Nanobody substitutions against an Rrf2 family transcriptional regulator

The nanobody covered a mostly helical surface of an Rrf2 family transcriptional regulator from Planctomycetota, formed by helices near the N-terminus, an adjoining loop and the C-terminal helix. All structures and binding outcomes here were computed, and none was measured.

Target: MKDIVVDLIRRDTDYAFRFMAQLTGAYSGGGRLSARVLAKDNEVSYSLACKILQKLAGAGLVESTMGPKGGFRLAKNPETIEFKQIIEAVQGPVSVNKCLMGDYQCPLKGKCPAHPKMAVLQSQINGYLKKLTLQEFISGE

Starting nanobody: QVQLQESGGGLVQAGGSLRLSCAASGSIRGADFVTWYRQAPGKQREWVATMYRSGDIVYASSVEGRFTLSRDNAKNTVYLQMNSLKPEDTAVYYCNLLWRFVLYWGQGTQVTVSS

Predicted structure:
Amino acid sequence: MKDIVVDLIRRDTDYAFRFMAQLTGAYSGGGRLSARVLAKDNEVSYSLACKILQKLAGAGLVESTMGPKGGFRLAKNPETIEFKQIIEAVQGPVSVNKCLMGDYQCPLKGKCPAHPKMAVLQSQINGYLKKLTLQEFISGE
Amino acid sequence: QVQLQESGGGLVQAGGSLRLSCAASGSIRGADFVTWYRQAPGKQREWVATMYRSGDIVYASSVEGRFTLSRDNAKNTVYLQMNSLKPEDTAVYYCNLLWRFVLYWGQGTQVTVSS
Repeated sequence: MKDIVVDLIRRDTDYAFRFMAQLTGAYSGGGRLSARVLAKDNEVSYSLACKILQKLAGAGLVESTMGPKGGFRLAKNPETIEFKQIIEAVQGPVSVNKCLMGDYQCPLKGKCPAHPKMAVLQSQINGYLKKLTLQEFISGE
Repeated sequence: QVQLQESGGGLVQAGGSLRLSCAASGSIRGADFVTWYRQAPGKQREWVATMYRSGDIVYASSVEGRFTLSRDNAKNTVYLQMNSLKPEDTAVYYCNLLWRFVLYWGQGTQVTVSS
């Protein structure tokens, strides 16, 4: 029985990681892949792939070119692309709980015994997501 | 686990041809891409060409028109046909592939182009 599974990383963000990883293949040479190829290779609809790629483009992580040789490429070196940036582009910041979100007013303001521990956990998650680059994620340097 | 082995390197005169092979221990049909790099002594590793799962291929401008990638899925092998070789092509050639978010590298094969 799988009644409760909490996904810290949403499905669309998983697809974004796959697109970003695939785009590393010809980054050095300016190689591009169309949204249709990315969708097909990752078994997602063309419409969803386009939405995800537009979010990545809006965050400056990919760039697009129109035309028959057009498509998407990484906008910067995979060694400099943080996982945190990919996550935030697609789904927004990852937060351990609501008390750590900047726009949330915790009812226990200043008196919550869990807040300091959750803040440490949040900091460690943020640090890892910032430290882990796209290049490091694919383990090949 | 995927293991890669390059072969086909050697000594060739300028203007000559070589065909490099990158043989995989498992199916390359599932790989997101296969890439050739090269590294000359004292230089940074240089991207040469990438073949994606779709069959789309991208070449570095320095080799376009002279080098051709192809694959044989039955043999789990990618080939780099190198024509009109120049002394500047002298390097150790490496293949890698991306499979299930992990890059796997071969050990490299030496190509030496004499003038």

In the starting model, the binder's Phe33, Trp47, Thr50 and Tyr52 gathered around target Gly25, while CDR3 reached target Arg18, Ala21, Phe137 and Ile138. Each step made substitutions in the baseline, meaning the best nanobody so far.

1. By the model's reckoning, the variant with leucine in place of Asp32 was a much stronger binder than the baseline. The CDR1 aspartate had only grazed target Gln22. Leucine packed against target Gln22 and Asp41 and made a backbone hydrogen bond to Gln22. Binder Phe33 also reached target Thr24, and binder Arg53 gained a salt bridge to target Glu43. Removing a negative charge near Asp41 while adding nonpolar surface probably helped. This became the baseline.

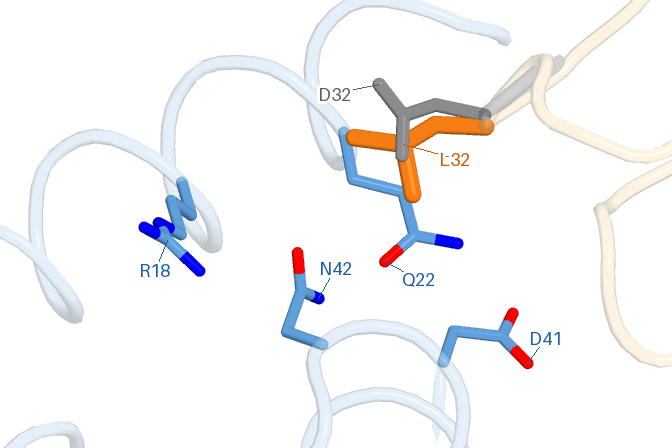
Leucine (orange) in place of Asp32 (gray), with target Arg18, Gln22, Asp41 and Asn42 in blue. The close-ups each come from a single predicted structure, whose polar contacts are dashed; some don't hold up in repeat predictions, and the text doesn't count them.

2. The mutant with glycine in place of Leu98, leucine in place of Phe101 and serine in place of Leu103 was predicted to bind far less avidly than the baseline. Both original CDR3 leucines had rested on target Ile138, and Phe101 on target Arg18, Ala21 and Phe137. No reliable pose emerged, possibly because Ile138 lost its hydrophobic cover.

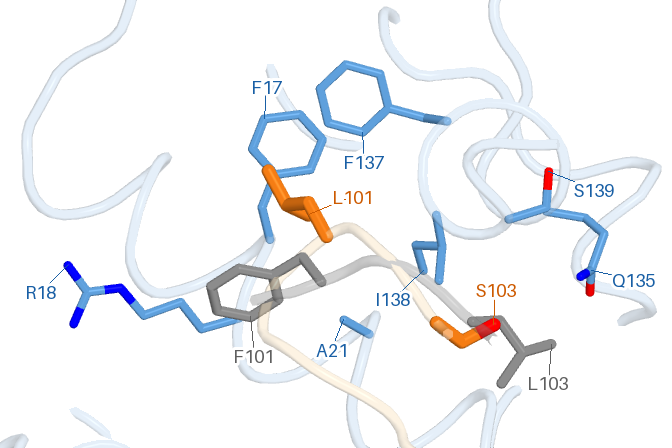
Leucine in place of Phe101 and serine in place of Leu103, with target Arg18, Phe137 and Ile138.

3. Asparagine in place of Ser54, tryptophan in place of Phe101 and serine in place of Val102, versus the baseline: modelled binding was far weaker. Ser54 had made a backbone hydrogen bond to target Asp41, and Val102 had met target Gly140. The variant could not be placed with confidence, so crowding by tryptophan near target Phe137 remained a guess.

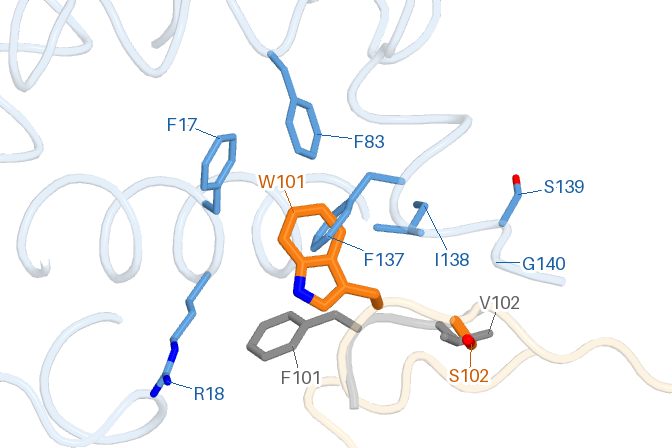
Tryptophan in place of Phe101 and serine in place of Val102, overlaid on the earlier pose beside target Phe137 and Gly140.

4. With isoleucine in place of both Leu32 and Phe33, and proline in place of Arg53, predicted binding moved sharply downward. The CDR1 pair had covered target Gln22, while Arg53 had bonded to target Asp41 and Glu43. The new pose was uncertain. Proline cannot donate a hydrogen bond, and the β-branched isoleucines may have fitted poorly.

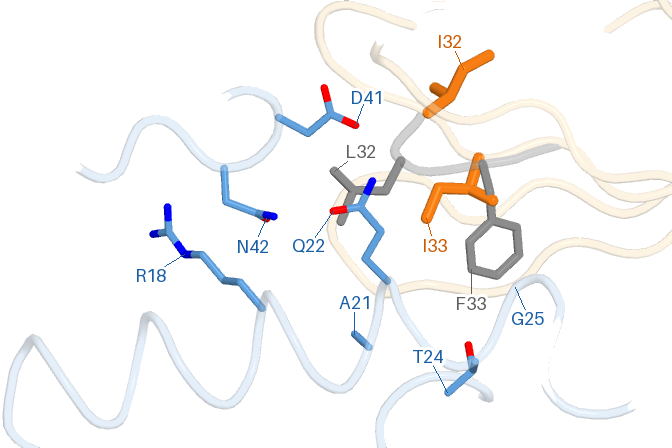
Isoleucine in place of Leu32 and Phe33, overlaid on the earlier pose beside target Gln22, Gly25 and Asp41.

5. Asparagine in place of Asp56, serine in place of Phe101 and threonine in place of Val102 were expected to weaken the complex greatly. Asp56 had only brushed target Val37, so losing the phenyl ring against target Arg18, Ala21 and Phe137 seemed a likelier cause. There was no dependable pose to check.

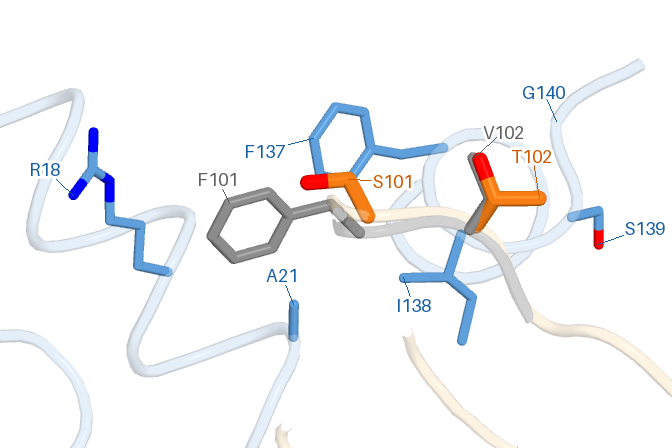
Serine in place of Phe101 and threonine in place of Val102, overlaid on the earlier pose beside target Arg18, Phe137 and Gly140.

6. Arginine in place of Tyr52, tyrosine in place of Phe101 and methionine in place of Leu103: a far worse predicted binder. In CDR2, Tyr52 had lain against target Gln22 and Leu33. A charge beside that leucine may have been costly, but the model settled on no clear arrangement.

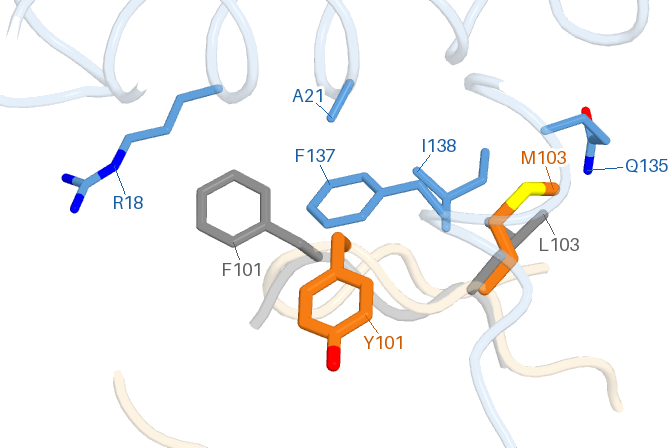
Tyrosine in place of Phe101 and methionine in place of Leu103, overlaid on the earlier pose beside target Phe137 and Ile138.

7. The model rated the variant with arginine in place of Leu32 and tyrosine in place of both Thr35 and Asp56 a much weaker binder than the baseline. Its placement was unresolved. Arginine could in principle have paired with target Asp41, but it replaced a well-packed leucine. Tyrosine may also have been too large where Thr35 had hydrogen-bonded to the backbone of target Gly25.

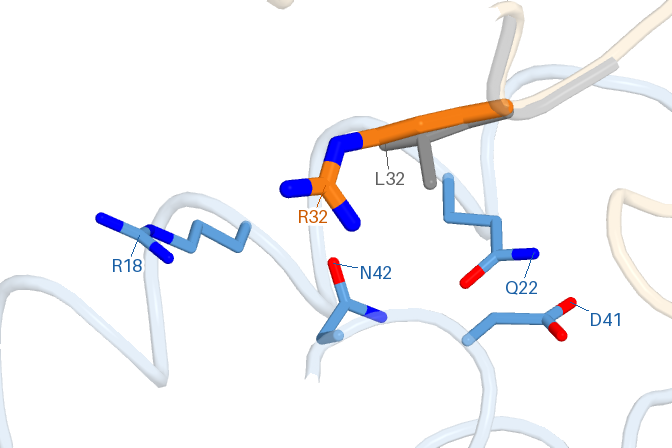
Arginine in place of Leu32, overlaid on the earlier pose beside target Gln22 and Asp41.

8. The mutant with asparagine in place of Asp56, tyrosine in place of Phe101 and phenylalanine in place of Leu103 was computed to bind far less avidly. Leu103 had both packed against target Ile138 and paired with it backbone to backbone. Bulkier CDR3 residues might have disturbed that close approach, though the pose was too doubtful to tell.

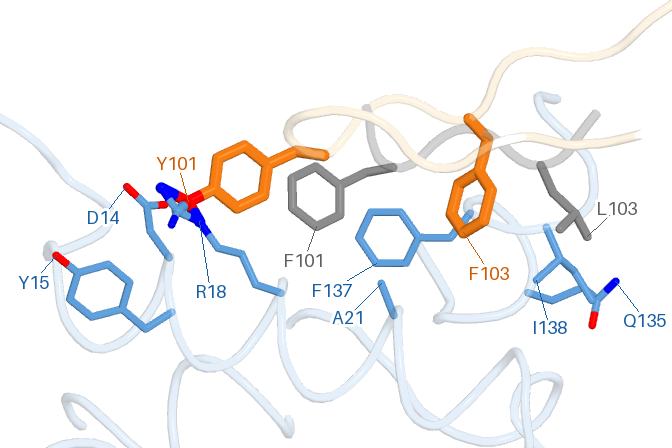
Tyrosine in place of Phe101 and phenylalanine in place of Leu103, with target Arg18, Phe137 and Ile138.

9. Glutamate in place of Phe33, leucine in place of Phe101 and alanine in place of Val102, versus the baseline: predicted binding was much weaker. Phe33 had covered target Gln22, Thr24 and Gly25, where burying a carboxylate would probably be unfavorable. No trustworthy pose was found.

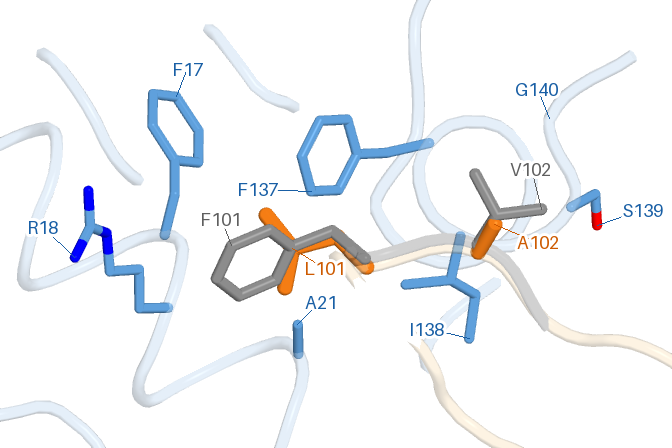
Leucine in place of Phe101 and alanine in place of Val102, overlaid on the earlier pose beside target Phe137 and Gly140.

10. With valine in place of Leu32, tyrosine in place of Thr35 and methionine in place of Val102, computed binding fell steeply. As in step 7, a Tyr35 variant lacked a convincing pose, consistent with limited room beside target Gly25. The shorter valine may also have fallen short of target Asp41.

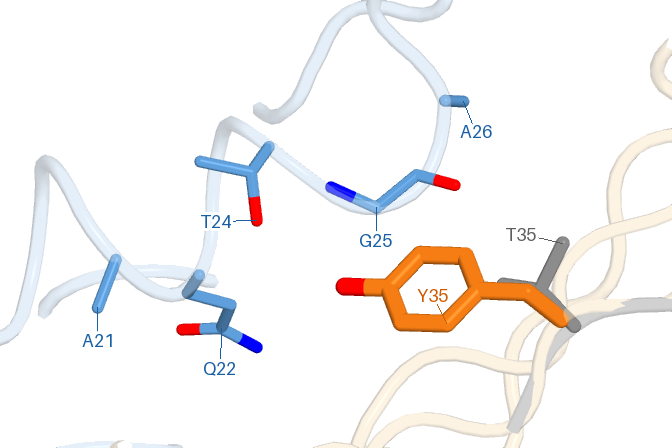
Tyrosine in place of Thr35, overlaid on the earlier pose beside target Thr24, Gly25 and Ala26.

11. Tyrosine in place of Phe33, lysine in place of Tyr52 and isoleucine in place of Phe101 were expected to weaken the complex severely. The new contacts could not be established. As in step 6, a positive charge replaced the ring next to target Leu33, a plausible liability that was not tested alone.

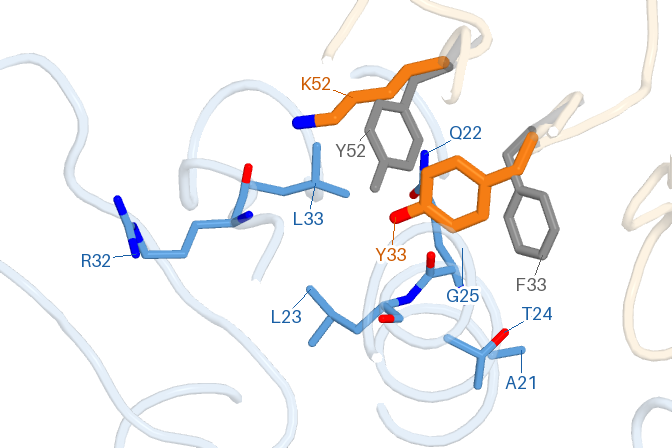
Tyrosine in place of Phe33 and lysine in place of Tyr52, overlaid on the earlier pose beside target Gln22, Thr24 and Leu33.

12. Tyrosine in place of Phe33, lysine in place of Arg53 and arginine in place of Val102: a better predicted binder. Tyr33 kept the ring's packing and added a hydrogen bond to target Thr24, suggesting it had not been the main problem in step 11. Lys53 held target Asp41 but lacked the Glu43 salt bridge, and Arg102 lay against target Gly140. Binder Tyr52 took over hydrogen bonding to target Gly25 from binder Thr35 and Thr50. No substitution could be credited separately, and all three entered the baseline.

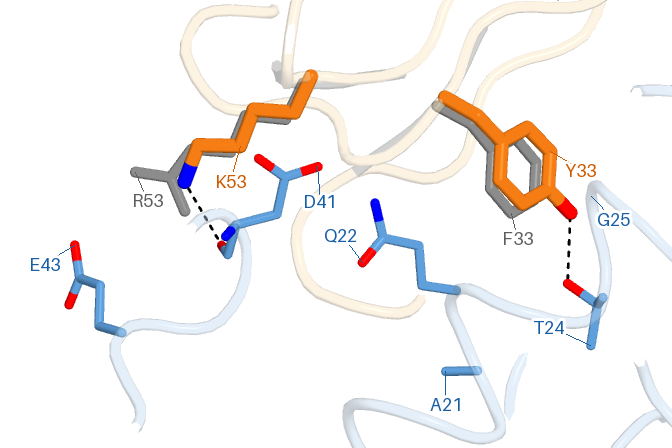
Tyrosine in place of Phe33 and lysine in place of Arg53, with target Thr24, Asp41 and Glu43.

13. By the model's estimate, the variant with valine in place of Asp56 and leucine in place of both Val58 and Phe101 was a stronger binder than the baseline. Val56 packed against target Val37, which aspartate had only skimmed, a hydrophobic match that may explain the gain. Leu58 still met target Gly31, and Leu101 retained target Arg18 and Phe137. The hydrogen bonds to target Gly25 reverted from binder Tyr52 to Thr35 and Thr50. All three substitutions were carried forward.

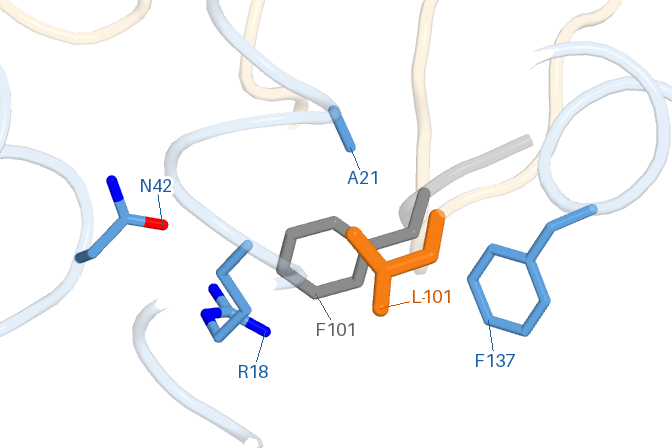
Leucine in place of Phe101, with target Arg18, Ala21, Asn42 and Phe137.

14. The mutant with isoleucine in place of Leu32, leucine in place of Tyr52 and threonine in place of Arg102 was predicted to bind far less avidly than the baseline. Ile32 still touched target Gln22 but lost the hydrogen bond to it and the contact with Asp41. Leu52 kept target Leu33 but not Gln22, while position 102 was marginal before and after. Binder Thr35 also lost its bond to target Gly25. Hydrophobicity apparently could not stand in for shape around Gln22.

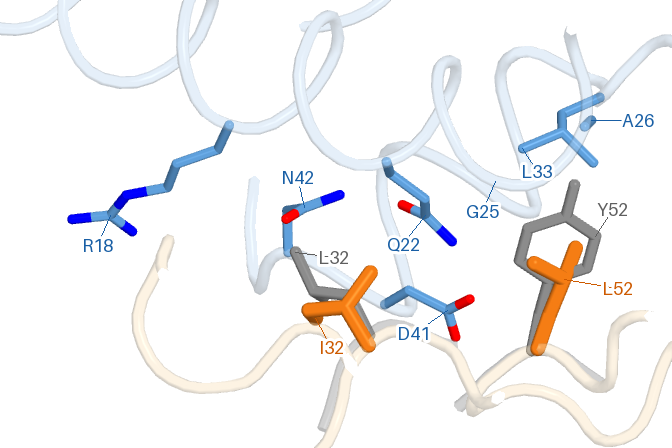
Leucine in place of Tyr52 and isoleucine in place of Leu32, with target Gln22, Leu33 and Asp41.

15. Asparagine in place of Tyr52, tyrosine in place of Arg102 and phenylalanine in place of Leu103, versus the baseline: modelled binding was much weaker. No credible pose resulted. Asparagine was probably too small and polar to span target Gln22 and Leu33, and phenylalanine may again have suited target Ile138 poorly.

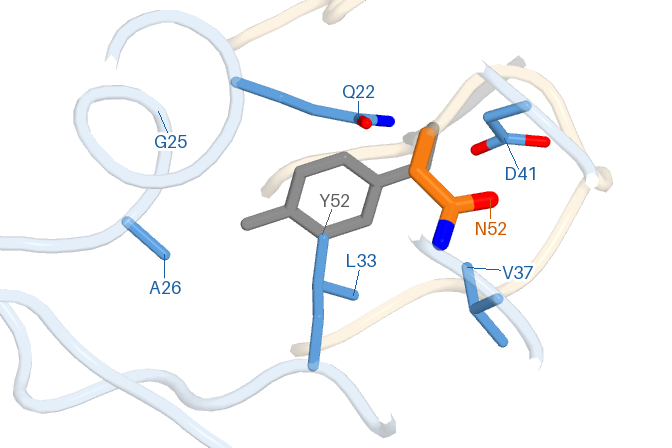
Asparagine in place of Tyr52, overlaid on the earlier pose beside target Gln22 and Leu33.

The best design came from step 13 and was predicted to bind far better than the starting nanobody. Its new residues were Leu32, Tyr33, Lys53, Val56, Leu58, Leu101 and Arg102.

Final nanobody: QVQLQESGGGLVQAGGSLRLSCAASGSIRGALYVTWYRQAPGKQREWVATMYKSGVILYASSVEGRFTLSRDNAKNTVYLQMNSLKPEDTAVYYCNLLWRLRLYWGQGTQVTVSS

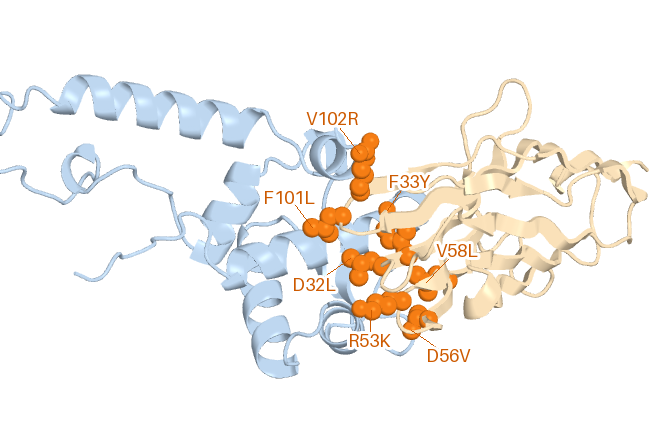
The final complex, with the target pale blue, the binder pale orange and side chains that differ from the start as orange spheres.

The predictions favored a binder that surrounded target Gln22 with Leu32, the only substitution tested alone, and aromatic rings at 33 and 52, with Tyr33 also bonding to target Thr24. Small threonines at binder positions 35 and 50 held the backbone of target Gly25, with binder Trp47 alongside. In CDR2, the favored designs set a long basic residue at 53 against target Asp41 and a small hydrophobe at 56 against target Val37. In CDR3, they kept leucines at 98 and 103 on target Ile138, and leucine or phenylalanine at 101 on target Arg18 and Phe137.

The warnings were less certain because they came from combined substitutions. The predictions disfavored variants with a charge at 33, bulk at 35, a β-branched residue at 32 or proline at 53, and every variant that replaced Tyr52, Leu98 or Leu103.